# Fitting an antibody to a DUF4180 domain

Let us begin with a tryptophan. It sits on a helix of our target, a DUF4180 domain-containing protein from Bacteroidota, and the starting antibody gathered several loops around its ring. Every structure and every effect on binding you will meet here was computed, not measured.

The target sequence: MQIRYRNENGRSIALVEADSVIFNTVQDMLDVMVGCSWDGAEIIVIEEKHLLPEFFELKSGIAGEMLQKFSNYRLRLGIIGDFSKYDSKSLRDFIRESNRSERILFVESEEDLLRRLG

The starting Fv: VH: EVQLVESGGGLVQPGGSLRLSCVASGLTFEGFFFSWVRQAPGKGLEWVSAILWRFGFIYYSDSVKGRFTISRDSSMNTLYLQMDSLRVEDTAVYFCARLDLFDSEDDPSFHFTIAYWGQGTLVTVSS VL: QSVVTQPPSVSAAPGQKVTISCSGGSFDLGNGFISWYQQLPGTAPKLLIYDNSKRPSGIPDRFSGSKSGTSATLDITGLQTGDEADYYCGTVPPKKKSGVFGGGTKLTVL

Backbone model:
């Protein structure tokens, strides 16, 4: 895992780079949140492939637990991926509401993320 | 029940090398920085290095940067400090420590304090 | 060099109150959260106070801390001979990747 830092409009963004799943538990995410925050990041960006598939199954409770952690520490999360492949109505509604609140942003590209932060 | 036990201190000549170890027990590792803090004889405390146990976020003080290397072995629950190019001014008791996270009501950032200290290991750098 | 200043020593009789100060002109005590550590002779430091004024479990309430701007204090009431030690303030300022300690204060109980 490597972290690329970027500054956009005075905000420090940590972009997580890895080829596989790196967040097997909510605690793995918390450790990365602590480390990135120590380095001065306000926004953490990951890719869909960094998460276990269970994250996208709302009944698992994983997405809700992660949202609570980001809210508690006032950090923002961006997830870059192809979310059109998910047919669940409850998941689509969760993504729409999460994007409206801007705590977890589900976007299709880094460029789309930066546009929403702008 | 919580213990941090340092070892590997001793007498070494200037320019020499030494490796310190710290075995941790009864502690949670995830989400925590582990640190080396030193104290020269009759002097105060000085922060040396820190590492986040997972994912390898690392800090070094300017006085040791390029000479000391912090690392850990998760299978052995062991923190290391590799000390190279040692100088007389590196003579100190070296403490292993864990930084604990705490919440502050008025600031949503991560905040740290040193809640757990080992008993220290003495490093003497002398001709 | 440490930019966090403590008096080098303080003394008081048993049963009295002592106050140990910690101030930082150029280091950001205003944005940092102060911890206090007790180091008894020949031992490792022990956490007394964190988050400026909070006591960990097991620390008696005769130890108290406060912070105002770039200055912090540790108060010890009901002073006991077992309190004779070195006391350090320290902080880990947010997003600075470093920590700092004050120079330490030797408490003598007369």
């Amino acid at each position: 895992m490597q972290i690329r830092y970027r500054n956009e409009n005075g905000r420090s963004i940590a972009l997580v780079e890895a080829d596989s799943v790196i967040f097997n538990t909510v605690q793995d995410m918390l450790d990365v949140m602590v480390g990135c925050s120590w380095d001065g990041a306000e926004i953490i960006v990951i890719e869909e492939k960094h998460l276990l598939p269970e994250f996208f199954e709302l009944k698992s409770g994983i997405a809700g637990e992660m949202l609570q952690k980001f809210s508690n520490y006032r950090l923002r999360l961006g997830i870059i991926g192809d979310f059109s492949k998910y047919d669940s109505k409850s998941l689509r509604d969760f993504i729409r509401e999460s994007n409206r609140s801007e705590r977890i942003l589900f976007v299709e590209s880094e460029e789309d993320l930066l546009r929403r932060l702008g | 029940e919580v213990q941090l036990v340092e070892s590997g201190g001793g007498l070494v000549q200037p320019g020499g090398s030494l490796r310190l170890s710290c075995v941790a027990s009864g502690l949670t590792f995830e989400g925590f920085f582990f640190s080396w803090v030193r104290q020269a004889p009759g002097k105060g405390l000085e922060w040396v290095s820190a590492i986040l146990w997972r994912f390898g976020f690392i800090y070094y003080s300017d006085s040791v940067k390029g000479r000391f290397t912090i690392s850990r072995d998760s299978s052995m629950n062991t923190l290391y400090l590799q000390m190279d190019s040692l100088r007389v001014e590196d003579t100190a008791v070296y403490f292993c420590a864990r930084l604990d996270l705490f919440d502050s009501e008025d600031d949503p950032s991560f905040h740290f304090t040193i809640a757990y200290w080992g008993q220290g290991t003495l490093v003497t750098v002398s001709s | 060099q440490s930019v966090v200043t403590q008096p080098p020593s303080v003394s008081a009789a048993p049963g009295q109150k002592v106050t140990i100060s910690c101030s930082g002109g150029s280091f950001d005590l205003g944005n940092g959260f102060i911890s206090w550590y007790q180091q008894l002779p020949g031992t490792a430091p022990k956490l007394l106070i964190y988050d400026n004024s909070k006591r960990p479990s097991g620390i008696p309430d005769r130890f108290s801390g406060s912070k105002s701007g770039t200055s912090a204090t540790l108060d010890i009431t009901g002073l006991q001979t077992g309190d004779e030690a070195d006391y350090y303030c320290g902080t880990v300022p947010p997003k600075k990747k470093s920590g700092v300690f004050g120079g330490g204060t030797k408490l003598t109980v007369l």

Binder residues carry HC or LC, for heavy or light chain, and are numbered sequentially along each chain, not by an antibody scheme. Unprefixed residues are the target's. That tryptophan is W38, and its helical stretch also presents D28, D31 and V34. Nearby lie K69, N72 and Y73, followed by a loop bearing R74 and L75.

## 1. LC K95I

In CDR-L3, LC K95 lay against G40. Swapping it for isoleucine was predicted to be tolerated, and we kept the starting design. The isoleucine reached W38, as did LC P93, while LC V92 let go of it. Perhaps one nonpolar contact simply paid for another.

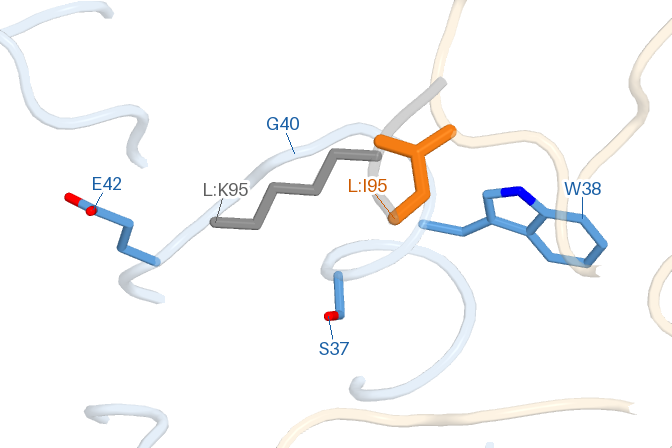
LC K95I near S37, W38, G40 and E42, with the old side chain gray, the new one orange and target residues blue. Throughout, dashed lines are the polar contacts of just the one model drawn; only those that persist from model to model count as bonds in the text.

## 2. LC V92Y

In the same loop, LC V92 rested on W38. With tyrosine there, the modelled interface improved, and this mutant became the best design so far. The tyrosine also met W38, and HC Y59 gained a hydrogen bond to D39. An aromatic ring probably offered the tryptophan a broader partner than valine could.

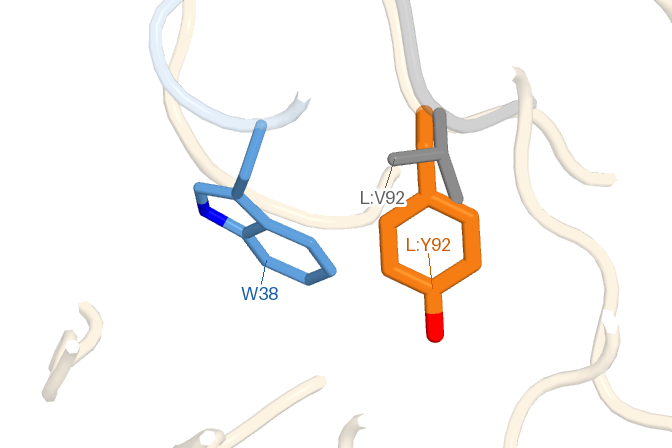
LC V92Y beside W38, with the old binder laid onto the new pose.

## 3. HC L52T

Now to CDR-H2, where HC L52 pressed against the acidic D31. Threonine came out ahead in the prediction and was carried forward. It hydrogen-bonded to D31 and touched W38. The pose shifted, and the backbones of HC W53 and HC R54 bonded to D31, while the bonds from HC G31 to D31 and HC Y59 to D39 disappeared. A small polar residue likely let the loop cradle a carboxylate, to which leucine can offer no side-chain hydrogen bond.

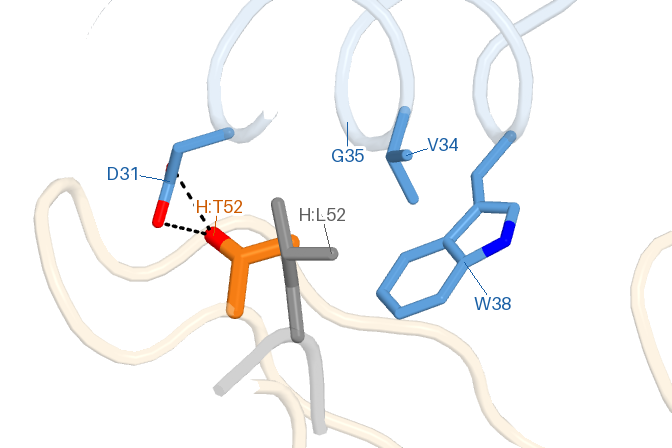
HC L52T with D31, V34, G35 and W38.

## 4. HC G31F

After that shift, HC G31 in CDR-H1 only grazed Q27. Phenylalanine made no appreciable difference to the prediction and was not kept. Its ring lay on L30, D31 and V34, but HC T52 lost its packing against D31 and W38. There was apparently room for bulk, with gains and losses cancelling.

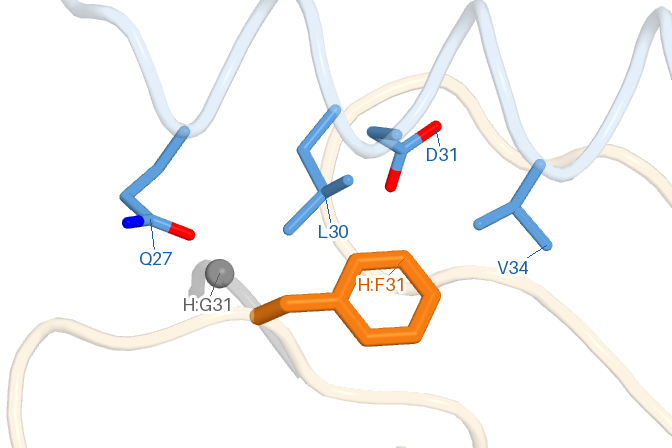
HC G31F with Q27, L30, D31 and V34.

## 5. HC F110L

In CDR-H3, HC F110 touched M33, V34, S37, Y73 and L75. Leucine was predicted to strengthen binding, giving us a new best design so far. It settled against K69, N72 and Y73, and formed a backbone-to-backbone hydrogen bond with N72. The smaller side chain may have let the loop sit closer to that stretch of the target.

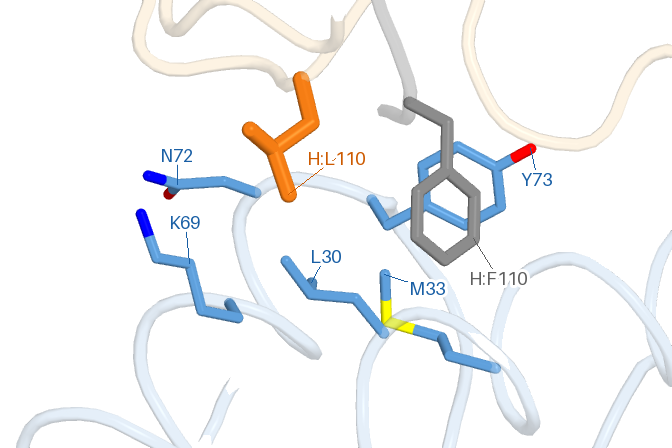
HC F110L with L30, M33, K69, N72 and Y73, the old binder laid onto the new pose.

## 6. HC I51L

Back in CDR-H2, HC I51 merely brushed W38. Its isomer leucine came out far behind in the prediction, so isoleucine stayed. Leucine had no lasting target contact, and both neighbours, HC A50 and HC T52, came off W38. I suspect isoleucine's branching helped hold this strand in place.

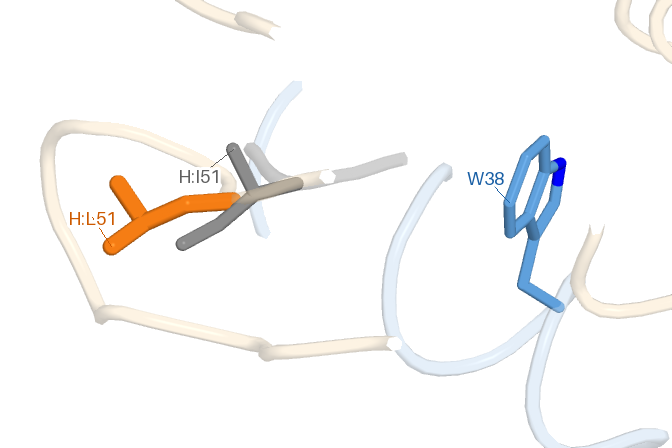
HC I51L near W38.

## 7. HC G31P

By now HC G31 had no stable contact with the target. Proline was expected to hurt, and we left it behind. It did touch Q27 and L30. Since phenylalanine had been tolerated earlier, the likelier trouble was proline's constrained backbone or missing amide hydrogen, rather than size.

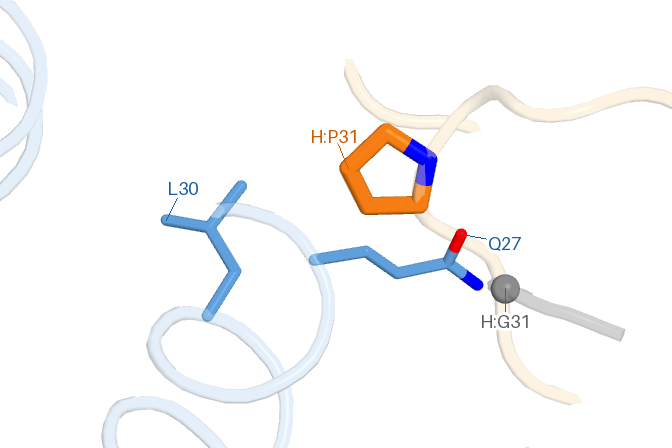
HC G31P with Q27 and L30, the old binder laid onto the new pose.

## 8. HC F29D

Also in CDR-H1, HC F29 made no persistent target contact. With aspartate, the modelled interface deteriorated sharply, and the mutation was dropped. Aspartate did not reach the target either, so contacts do not explain this. A phenylalanine here commonly anchors the loop in the antibody's core, where a charge would be costly.

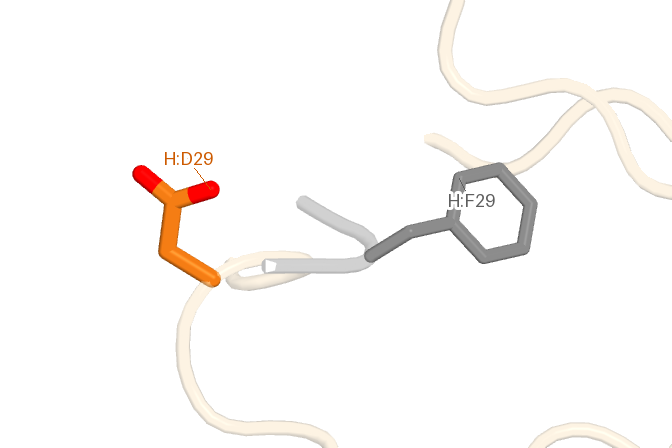
HC F29D, with the old binder laid onto the new pose and no target residue close enough to draw.

## 9. HC F57M

In CDR-H2, HC F57 spanned M1, I3, V32, G35 and C36. Methionine was predicted to weaken binding greatly and was discarded. Of those partners it retained only G35 and C36. A slender, flexible chain probably could not cover this hydrophobic patch as a flat ring did.

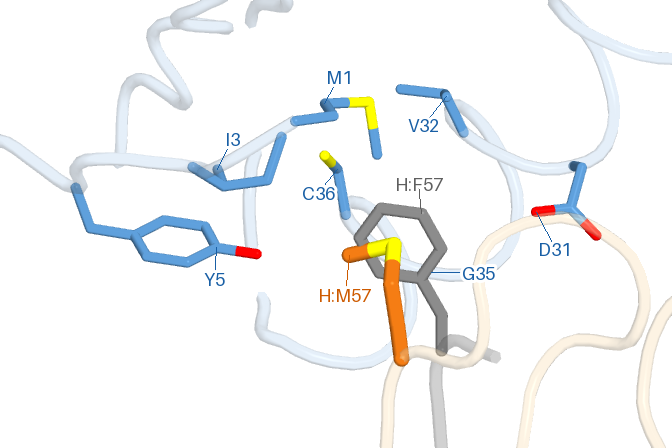
HC F57M with M1, I3, Y5, D31, V32, G35 and C36.

## 10. HC D103S

From CDR-H3, HC D103 formed a salt bridge with K69 and a hydrogen bond with N72. Serine came out level in the prediction, so the best design so far stood. It bonded to the backbone of Y73 and leaned on R74, while CDR-H1 picked up Q27. These contacts may have compensated for the salt bridge.

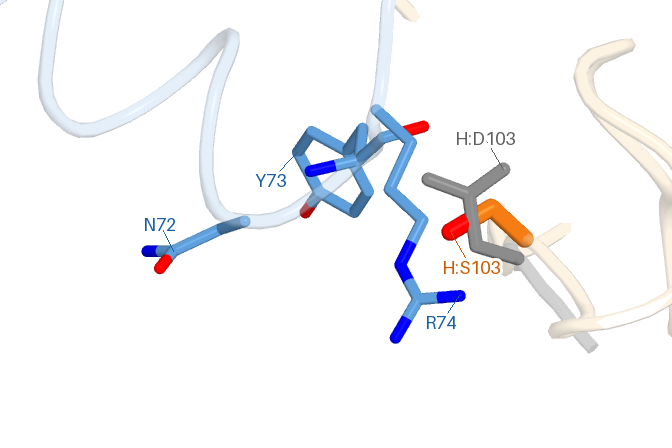
HC D103S with N72, Y73 and R74, the old binder laid onto the new pose.

## 11. LC K95W

LC K95 had changed partners since we first met it. It now lay along Y73, R74 and L75, hydrogen-bonding to Y73 and to the backbone of R74. Tryptophan was predicted to be severely damaging and was rejected. It found no consistent target contact. Isoleucine had been tolerated before this network existed; here a bulky ring presumably could not replace lysine's reach and polar tip.

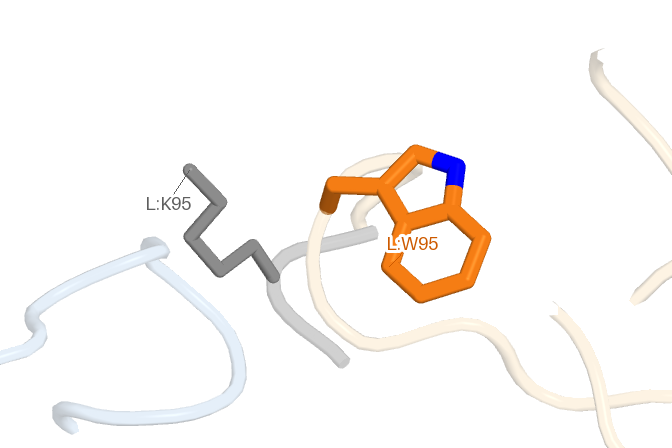
LC K95W, with the old binder laid onto the new pose and no target residue near enough to show.

## 12. HC T52W

Recall that HC T52 hydrogen-bonded to D31 and nestled against W38. Tryptophan fell far behind in the prediction, and threonine remained. The mutant could not be placed on the target with confidence, so we cannot trust its contacts. Together with the leucine result, this suggested a tight space suited to a small hydrogen-bond donor.

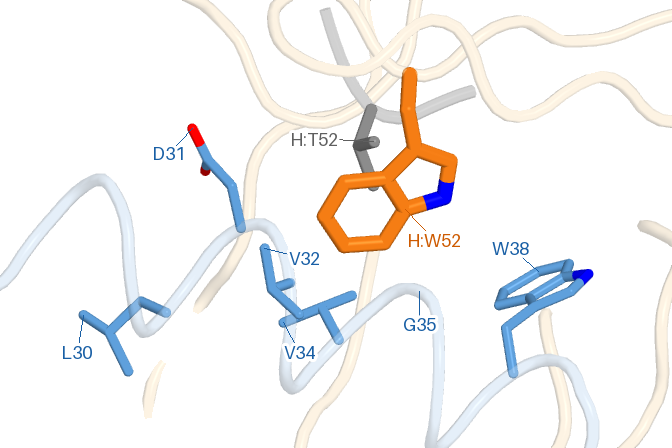
HC T52W with L30, D31, V32, V34, G35 and W38.

## 13. HC F112K

In CDR-H3, HC F112 sat on V34. Lysine was expected to hurt badly and went no further. It touched W38 instead of V34. The likely cost was putting a charge where a nonpolar ring had covered a nonpolar side chain.

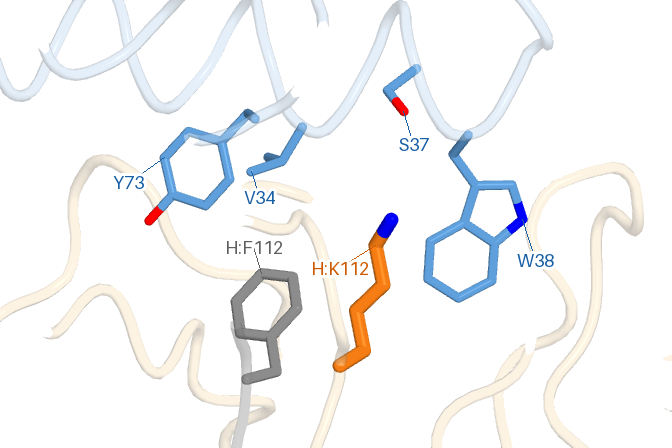
HC F112K with V34, S37, W38 and Y73.

## 14. HC L101V

In the same loop, HC L101 only skimmed V34 and Y73. With valine the modelled interface deteriorated, so we kept leucine. Valine actually sat more firmly on both, but the pose moved and HC T52 lost its packing on D31 and W38. That loss had also occurred in tolerated mutants, so the contacts leave the cause unclear.

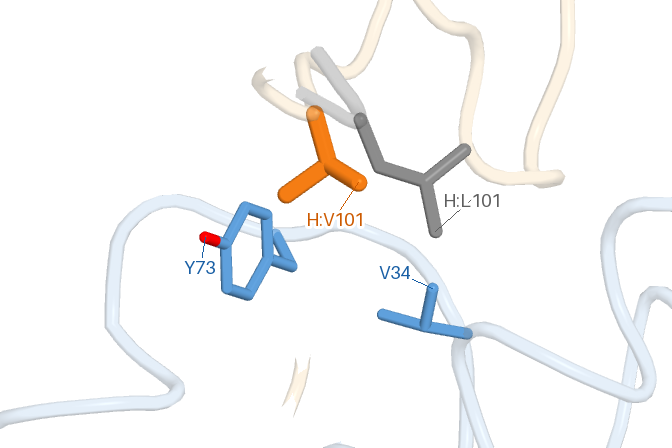
HC L101V with V34 and Y73, the old binder laid onto the new pose.

## 15. HC D107Y

Further along CDR-H3, HC D107 formed a salt bridge with R74. Tyrosine was predicted to weaken binding and was not adopted. It made only glancing contact with N72 and R74, probably too little to repay the lost charge pair.

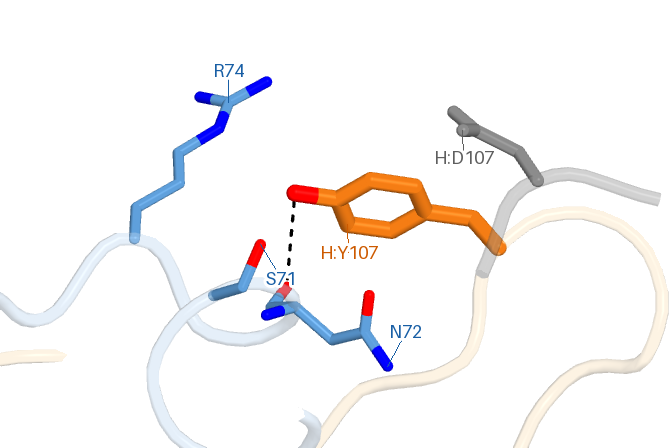
HC D107Y with S71, N72 and R74.

## 16. HC F112W

We return to HC F112, resting on V34. Tryptophan came out behind in the prediction, and phenylalanine stayed. The larger ring reached V34, S37 and W38, but the pose shifted, and HC A50 and HC T52 lost W38. Lysine had apparently brought the wrong chemistry, and tryptophan too much bulk.

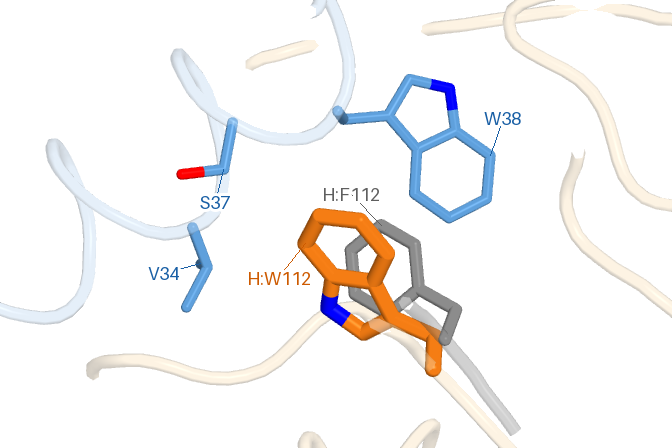
HC F112W with V34, S37 and W38, the old binder laid onto the new pose.

## What this target wants

The best design overall was the fifth mutant, carrying LC V92Y + HC L52T + HC F110L. It came out far ahead of the start in the prediction, with a confidently modelled interface.

Its sequence: VH: EVQLVESGGGLVQPGGSLRLSCVASGLTFEGFFFSWVRQAPGKGLEWVSAITWRFGFIYYSDSVKGRFTISRDSSMNTLYLQMDSLRVEDTAVYFCARLDLFDSEDDPSLHFTIAYWGQGTLVTVSS VL: QSVVTQPPSVSAAPGQKVTISCSGGSFDLGNGFISWYQQLPGTAPKLLIYDNSKRPSGIPDRFSGSKSGTSATLDITGLQTGDEADYYCGTYPPKKKSGVFGGGTKLTVL

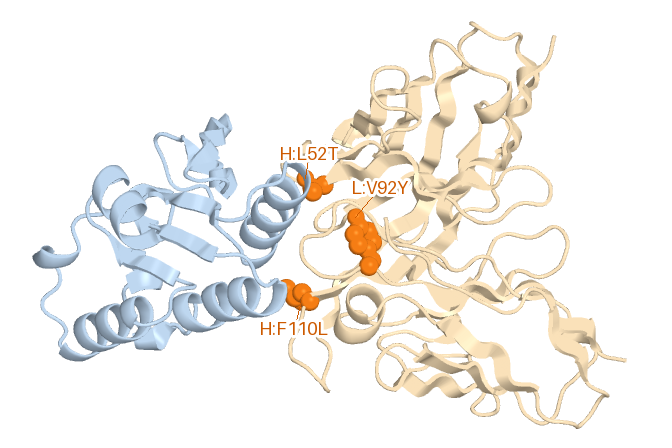
The whole final complex, target pale blue and binder pale orange, with side chains that differ from the start as orange spheres.

So what should you take home? Along the W38 helix, the predictions favored tyrosine at LC 92 beside the tryptophan, and a small hydrogen-bond donor at HC 52, working with the CDR-H2 backbone to hold D31. They favored phenylalanine at HC 57 over the patch around I3 and V32, and at HC 112 over V34. HC R54 and HC F55 also contacted this helix, but were never varied.

From K69 to L75, they favored leucine at HC 110, aspartate at HC 107 opposite R74, and lysine at LC 95 reaching for the target's backbone. The charge at HC 103 appeared dispensable.

They argued against tryptophan at HC 52, HC 112 or LC 95, a charge at HC 29 or HC 112, and proline at HC 31. Even conservative swaps at HC I51 and HC L101 were predicted to hurt, so be careful with residues that hardly touch the target: they may be shaping the loops that do.